# Mutations in an antibody Fv against ribosomal protein uL24

The target was large ribosomal subunit protein uL24.

Target sequence: MAAKIRRDDEVIVLTGKDKGKRGKVKNVLSSGKVIVEGINLVKKHQKPVPALNQPGGIVEKEAAIQVSNVAIFNAATGKADRVGFRFEDGKKVRFFKSNSETIK

Starting Fv, numbered sequentially along its heavy (H:) and light (L:) chains: VH: EVQLVESGGGLVQPGGSLKLSCAASGFTFSIYSMNWVRQAPGKGLEWVARIDAYVYDYDTYYADSVKDRFTISRDDSKNTAYLQMNNLKTEDTAVYYCARESLENDYALAYWGQGTLVTVSS VL: QTVVTQEPSLTVSPGGTVTLTCGSSTGAVTNENDPNWVQQKPGQAPRGLIGSTSNRLSGTPARFSGSLLGGKAALTLSGVQPEDEAEYYCLLLYSELLVFGGGTKLTVL

Computed backbone of the complex, before any changes:
Amino acid sequence: MAAKIRRDDEVIVLTGKDKGKRGKVKNVLSSGKVIVEGINLVKKHQKPVPALNQPGGIVEKEAAIQVSNVAIFNAATGKADRVGFRFEDGKKVRFFKSNSETIK
Amino acid sequence: EVQLVESGGGLVQPGGSLKLSCAASGFTFSIYSMNWVRQAPGKGLEWVARIDAYVYDYDTYYADSVKDRFTISRDDSKNTAYLQMNNLKTEDTAVYYCARESLENDYALAYWGQGTLVTVSS
Amino acid sequence: QTVVTQEPSLTVSPGGTVTLTCGSSTGAVTNENDPNWVQQKPGQAPRGLIGSTSNRLSGTPARFSGSLLGGKAALTLSGVQPEDEAEYYCLLLYSELLVFGGGTKLTVL
Repeated sequence: MAAKIRRDDEVIVLTGKDKGKRGKVKNVLSSGKVIVEGINLVKKHQKPVPALNQPGGIVEKEAAIQVSNVAIFNAATGKADRVGFRFEDGKKVRFFKSNSETIK
Repeated sequence: EVQLVESGGGLVQPGGSLKLSCAASGFTFSIYSMNWVRQAPGKGLEWVARIDAYVYDYDTYYADSVKDRFTISRDDSKNTAYLQMNNLKTEDTAVYYCARESLENDYALAYWGQGTLVTVSS
Repeated sequence: QTVVTQEPSLTVSPGGTVTLTCGSSTGAVTNENDPNWVQQKPGQAPRGLIGSTSNRLSGTPARFSGSLLGGKAALTLSGVQPEDEAEYYCLLLYSELLVFGGGTKLTVL
């Protein structure tokens, strides 16, 4: 069982208020959602964290979106792409369908 | 609930034309690639055509048996895919299904309509 | 010219295990062919079962598993139920084109 979308992937948003925007996946949640850098920003009250010199207050943070609402983005082609799976050195890896390059 | 409803089938003579429609509901149509698949009476499935979602530039692909005679299209504002069939031949007689791809598993034909019958006969 | 080959028919007893295969005229079947499996019960529209070689699609019972086996795609049913009597098609990707196999009629006796 291989996940199509993983942390650190560049993705493009397919629908909703952020349609057409790109971002890096920050987190993949077990709920079938992802947190994408700069996408679905909401305002949240953040508690102070004195050990990290965080005073707290109202900040904008990314809220999760459905993983089905993003497609992987292939920087080499400048387009959204489809994901394939293959074995390299005995390990299952993802690759971009358009140019057969491995997705790290 | 995902629904796909094909229409536009019927009886047509060889050399004739028909346009099939696949009306979709229960999902965001514009993000899915859509396929037509046919099944001649008593025979197996034959893939006919695909039109990609807008994110893949609406690219179209055809089986060799229908290339240059059939045109797949879509109208995302109407949640509908189409198959324009020209220069029909008796071997085009089949039930025509539309099928929606899976987003998680590219090219997998996850959901199917009930089909519409096209009969090409003199 | 590309031919995708499946066993025309197979028989299995209820509770038994059966493996359907899907071969390609172009060579060994790999994950790059995105093998997927479709079930069609008599008189019904098809439904998707397996995508990406081994991934169960929504609603697919756990007794269905997909794999690559001996250079072919394979669908294994473990603990077969009477309602699994159907025709099973594999579908392979060649570049941007999809090709169905001829289908396997599975009889549960």

Nothing here was measured: all structures and binding effects were computational predictions.

## Candidate 1: H:I31->T

Binding was examined for H:I31->T, and the prediction was a large loss relative to the starting Fv, the initial working design. In CDR-H1, the isoleucine had rested against target L14. Threonine is smaller and more polar, but the variant yielded no reliable pose to show why it fared poorly in this background.

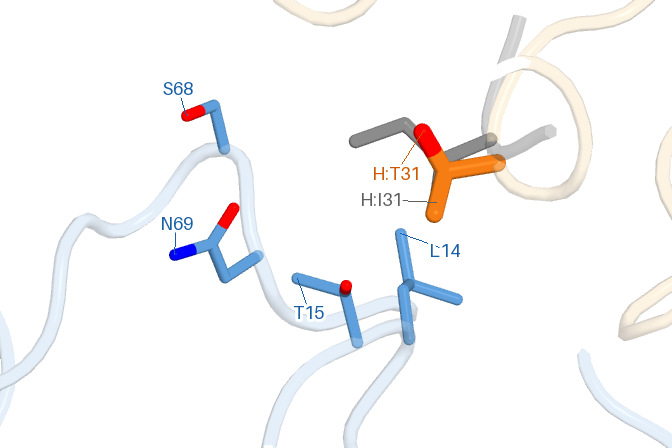
H:I31->T near target L14 and T15, with the old side chain gray, the new one orange and target residues blue. The close-ups each come from a single predicted structure, whose polar contacts are dashed; the text goes by what most predictions agree on, which may be fewer bonds.

## Candidate 2: H:V55->A

The H:V55->A variant seemed, in the prediction, to bind far less strongly than the working design. This CDR-H2 valine had lain against target L14 and A80. The variant could not be placed with confidence, but alanine was plausibly too short to cover that nonpolar patch.

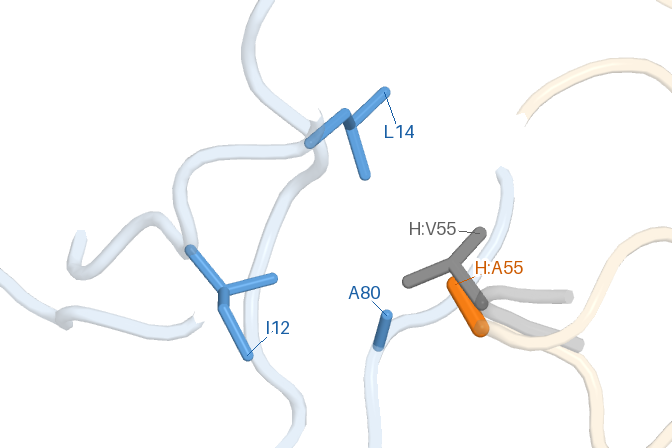
H:V55->A beside target I12, L14 and A80.

## Candidate 3: H:I31->L

Given H:I31->L, the Fv was expected to bind far worse than the working design. Leucine kept the size and hydrophobicity of the isoleucine that had touched target L14, but moved its branch point. No dependable pose emerged, so hydrophobicity alone was apparently not enough here.

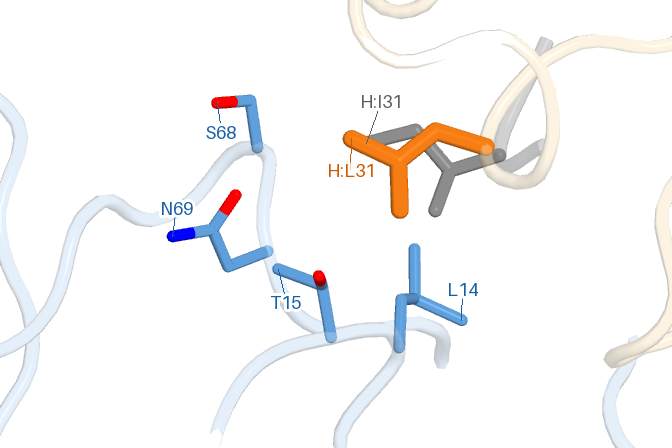
H:I31->L beside target L14, T15, S68 and N69.

## Candidate 4: H:E101->T

In the model, H:E101->T appeared to leave the Fv much worse at binding than the working design. The CDR-H3 glutamate had formed a salt bridge with target R82. The variant's placement was uncertain, but short, neutral threonine could not supply that charge pairing, a likely reason for the loss.

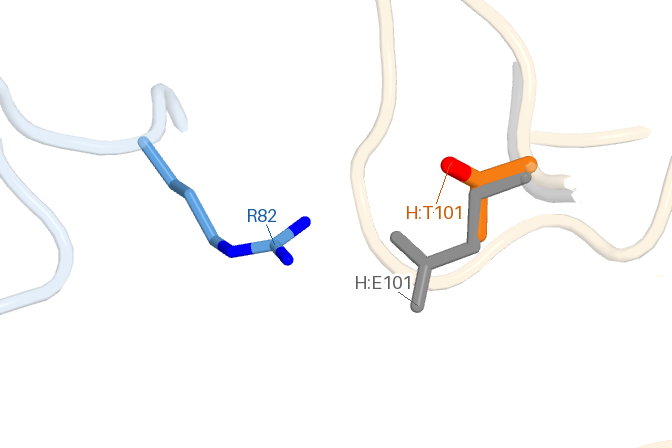
H:E101->T near target R82, with the variant overlaid on the earlier design's pose.

## Candidate 5: H:Y107->Q

When H:Y107->Q was assessed, it was predicted to bind about as strongly as the working design. Like the CDR-H3 tyrosine, glutamine leaned on target R82, and it added a hydrogen bond to target K97. The ring therefore seemed dispensable, although the new bond brought no clear net benefit. Tyrosine was retained.

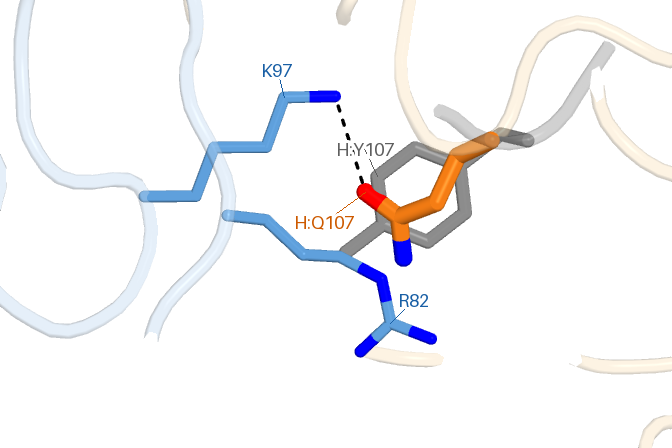
H:Y107->Q with target R82 and K97.

## Candidate 6: L:N31->W

For L:N31->W, the computed result was a large gain in binding over the working design. The CDR-L1 asparagine had touched target F85, whereas tryptophan also reached F87 and K92. Its broad indole ring probably suited these aromatic side chains and the hydrocarbon stem of the lysine. This candidate became the working design.

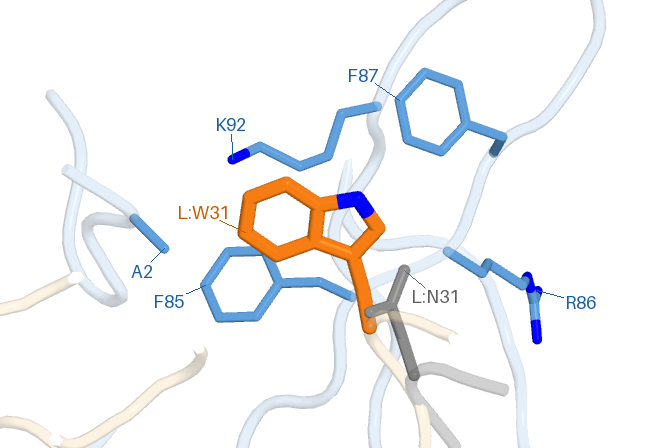
L:N31->W among target F85, R86, F87 and K92.

## Candidate 7: L:N55->D

The modelled L:N55->D variant seemed to bind about as strongly as the working design. At this CDR-L2 position, both asparagine and the similarly shaped aspartate touched target M1 and hydrogen-bonded to the backbone of target A2. The added charge found no new partner in this pose, and the mutation was not adopted.

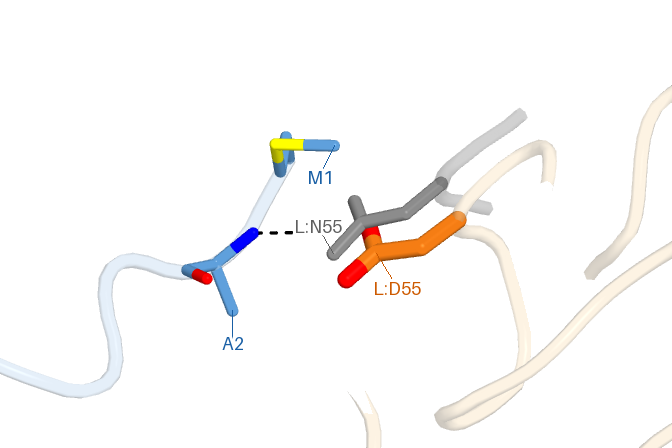
L:N55->D beside target M1 and A2.

## Candidate 8: L:W31->D, L:E32->N and L:N55->Y

With L:W31->D, L:E32->N and L:N55->Y, the Fv was predicted to bind far worse than the working design. Previously, L:W31 had covered target F85, F87 and K92, L:E32 had met target R86 and F95, and L:N55 had contacted target M1 and A2. No trustworthy pose remained. Losing the indole may have mattered, but the three effects could not be separated.

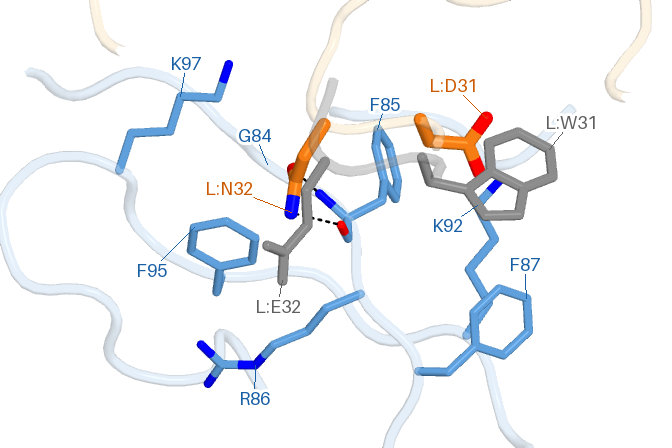
L:W31->D and L:E32->N near target F85, R86, F87, K92 and F95.

## Candidate 9: H:I31->Q, H:Y56->W and H:E101->N

Together, H:I31->Q, H:Y56->W and H:E101->N left modelled binding far below that of the working design. H:I31 had touched target L14 and T15, H:Y56 in CDR-H2 had lain along target A80, D81 and R82, and H:E101 had paired with that arginine. The new arrangement was unresolved. Removing the glutamate's charge again accompanied a loss, though either other mutation could have contributed.

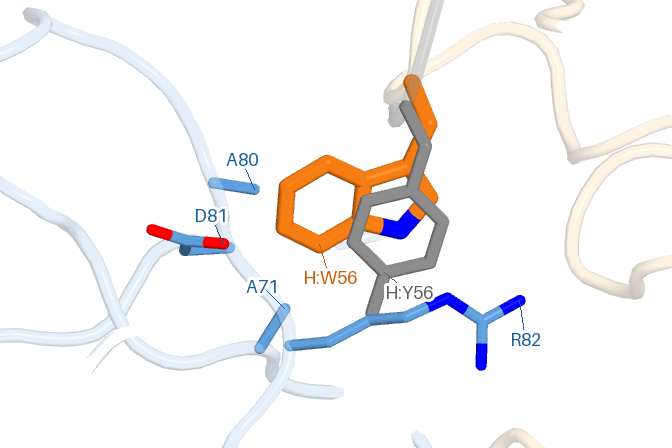
H:Y56->W near target A80, D81 and R82, with the variant overlaid on the earlier design's pose.

## Candidate 10: H:L103->S, H:D106->Q and L:S95->E

On assessment, the variant with H:L103->S, H:D106->Q and L:S95->E was computed to bind much less strongly than the working design. In CDR-H3, H:L103 had contacted target K4 and S68, while H:D106 had made salt bridges with target K4 and R82 and a hydrogen bond to the backbone of target V83. L:S95 in CDR-L3 had only grazed target K97. Neutralizing the well-connected aspartate was a plausible cause, but it was not tested alone, and the variant had no reliable pose.

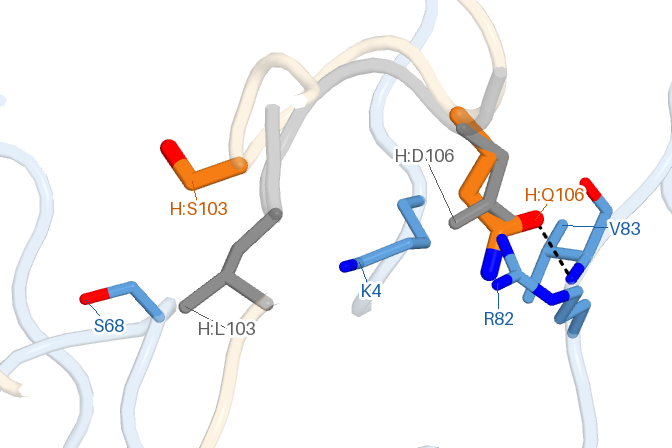
H:L103->S and H:D106->Q with target K4, S68, R82 and V83.

## Candidate 11: H:D57->G

Examining H:D57->G gave a large predicted loss of binding relative to the working design. The CDR-H2 aspartate had rested against target K79 in a salt bridge, while glycine made no lasting contact. Farther away, L:W31 lost touch with target F85. The missing charge, a more flexible loop, or both may have unsettled the interface.

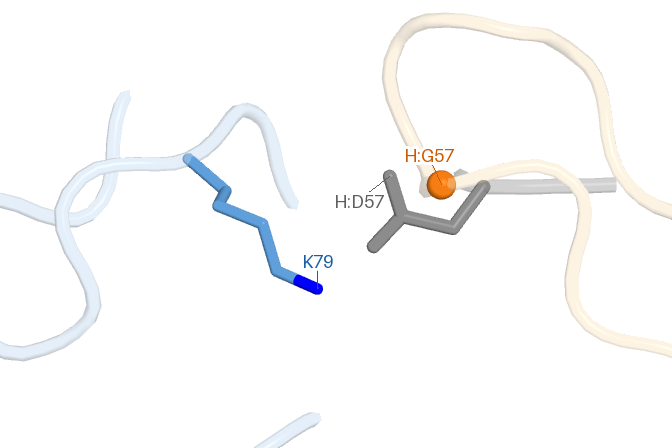
H:D57->G beside target K79.

## Candidate 12: H:L103->Q

In the prediction, H:L103->Q seemed to bind less strongly than the working design. Both leucine and glutamine touched target S68 and hydrogen-bonded through their backbone to target K4. These unchanged contacts did not explain the decline, and leucine stayed.

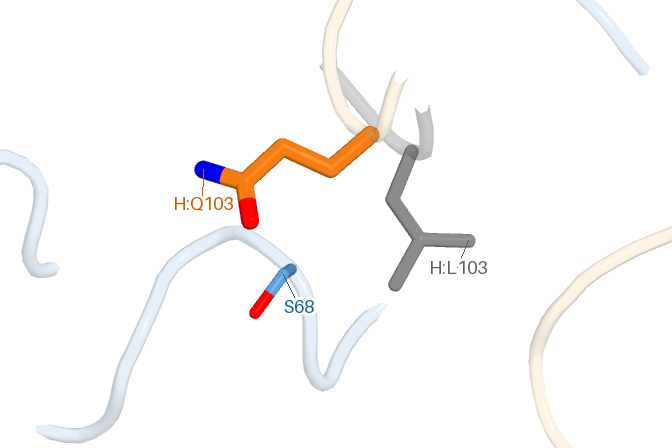
H:L103->Q beside target S68.

## Candidate 13: H:Y54->W

Given H:Y54->W, the Fv was expected to bind better than the working design. The CDR-H2 tyrosine had hydrogen-bonded to the backbone of target L14 and leaned on target K19. Tryptophan kept both interactions and also packed against L14, while neighbouring H:V55 reached target I12. The larger ring probably filled this mostly nonpolar patch more fully. The mutation joined L:N31->W in the working design.

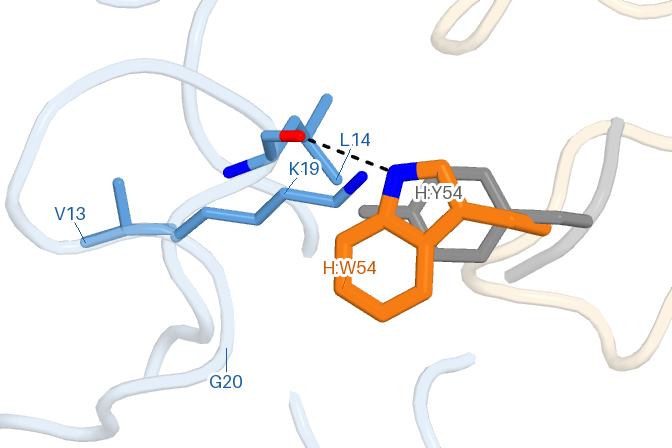
H:Y54->W with target V13, L14, K19 and G20.

## Candidate 14: H:I31->Y, H:R50->Q and L:W31->F

In the model, H:I31->Y, H:R50->Q and L:W31->F left the Fv far worse at binding than the working design. H:I31 had contacted target L14 and T15, H:R50 in CDR-H2 had sat near the like-charged target R82, and L:W31 had touched target F87 and K92. Crowding by tyrosine or reduced coverage by phenylalanine might have outweighed any relief of repulsion. Without a credible pose, the cause remained open.

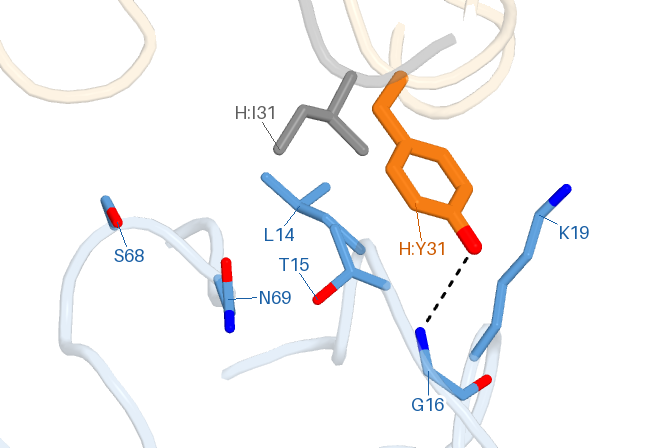
H:I31->Y near target L14, T15, K19 and S68.

## Candidate 15: H:I31->T, H:Y32->R and L:N55->D

When H:I31->T, H:Y32->R and L:N55->D were assessed together, predicted binding was stronger than for the working design. H:T31 preserved the contacts with target L14 and T15. In CDR-H1, H:Y32 had lacked a stable partner, whereas arginine hydrogen-bonded to the backbone of target S68, despite lying near the positive target K4. L:D55 exchanged contact with target M1 for a salt bridge with target K92.

Elsewhere, H:T28 met target T15, H:Y56 hydrogen-bonded to the backbone of target D81, and L:W31 reached target R86. L:E32 stopped packing against R86, and the salt bridge between H:D57 and target K79 disappeared.

In earlier backgrounds, H:I31->T alone had been predicted to be very harmful and L:N55->D roughly neutral. H:Y32->R was never isolated, so the gain belonged to the combination in this setting. All three entered the working design.

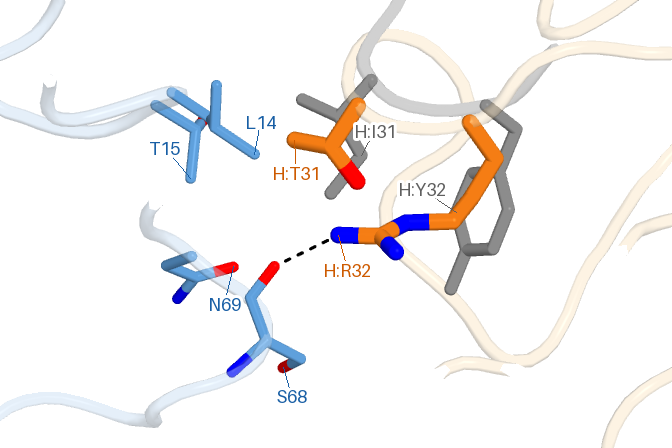
H:I31->T and H:Y32->R with target L14, T15, S68 and N69.

## Candidate 16: H:E101->R, H:L103->I and L:E32->K

For H:E101->R, H:L103->I and L:E32->K, the computed result was a large loss of binding relative to the working design. H:E101 and L:E32 had formed salt bridges with target R82 and R86, respectively. L:E32 had also contacted target F95 and K97, and H:L103 had met target K4 and S68. The variant could not be positioned reliably. Reversing two charges opposite arginines probably introduced repulsion, although no single mutation could be blamed.

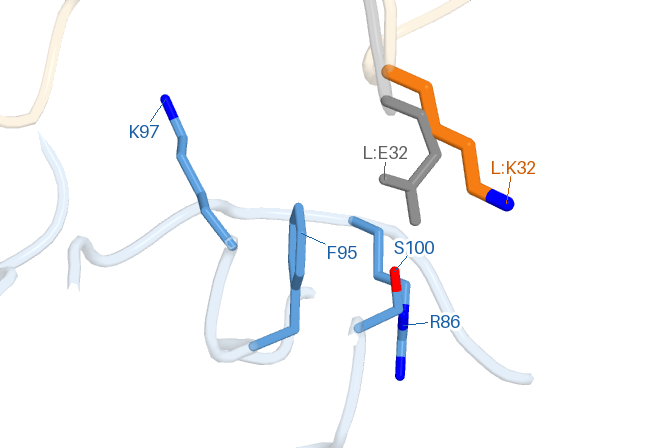
L:E32->K near target R86, F95, K97 and S100.

## The final design and what uL24 wanted from a binder

Candidate 15 was the best overall, with predicted binding far stronger than that of the starting Fv. It carried H:I31->T, H:Y32->R, H:Y54->W, L:N31->W and L:N55->D.

Final sequence: VH: EVQLVESGGGLVQPGGSLKLSCAASGFTFSTRSMNWVRQAPGKGLEWVARIDAWVYDYDTYYADSVKDRFTISRDDSKNTAYLQMNNLKTEDTAVYYCARESLENDYALAYWGQGTLVTVSS VL: QTVVTQEPSLTVSPGGTVTLTCGSSTGAVTWENDPNWVQQKPGQAPRGLIGSTSDRLSGTPARFSGSLLGGKAALTLSGVQPEDEAEYYCLLLYSELLVFGGGTKLTVL

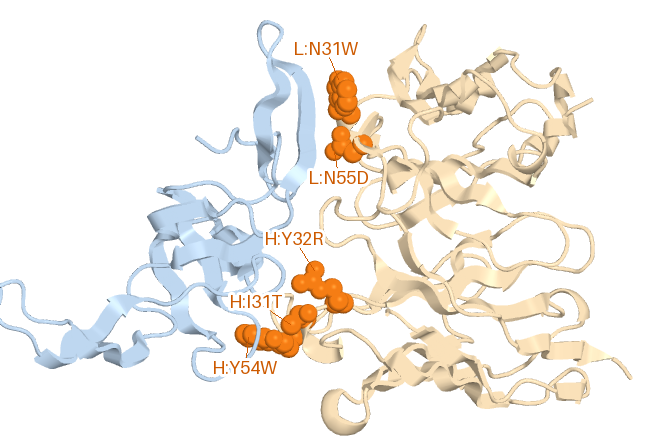
The final complex, with the target pale blue, the binder pale orange and side chains that differ from the start as orange spheres.

The predictions favored acidic side chains facing the target's basic residues. H:D52 and H:E101 paired with target R82, which H:S33, H:Y56 and H:Y107 also contacted. H:D106, L:E32, L:D55 and L:D34 paired with target K4, R86, K92 and K97, respectively.

They also favored broad nonpolar surfaces at two sites: tryptophan at L:31 near target F87, and tryptophan at H:54 with valine at H:55 around target L14. Leucine was preferred to glutamine at H:103, whereas H:107 accepted either tyrosine or glutamine. Threonine at H:31 was favored only in the company of H:R32 and L:D55.

The predictions argued against neutralizing or reversing the interface acids, especially H:E101, and against shrinking H:V55, putting glycine at H:57, or replacing H:I31 with threonine or leucine on its own.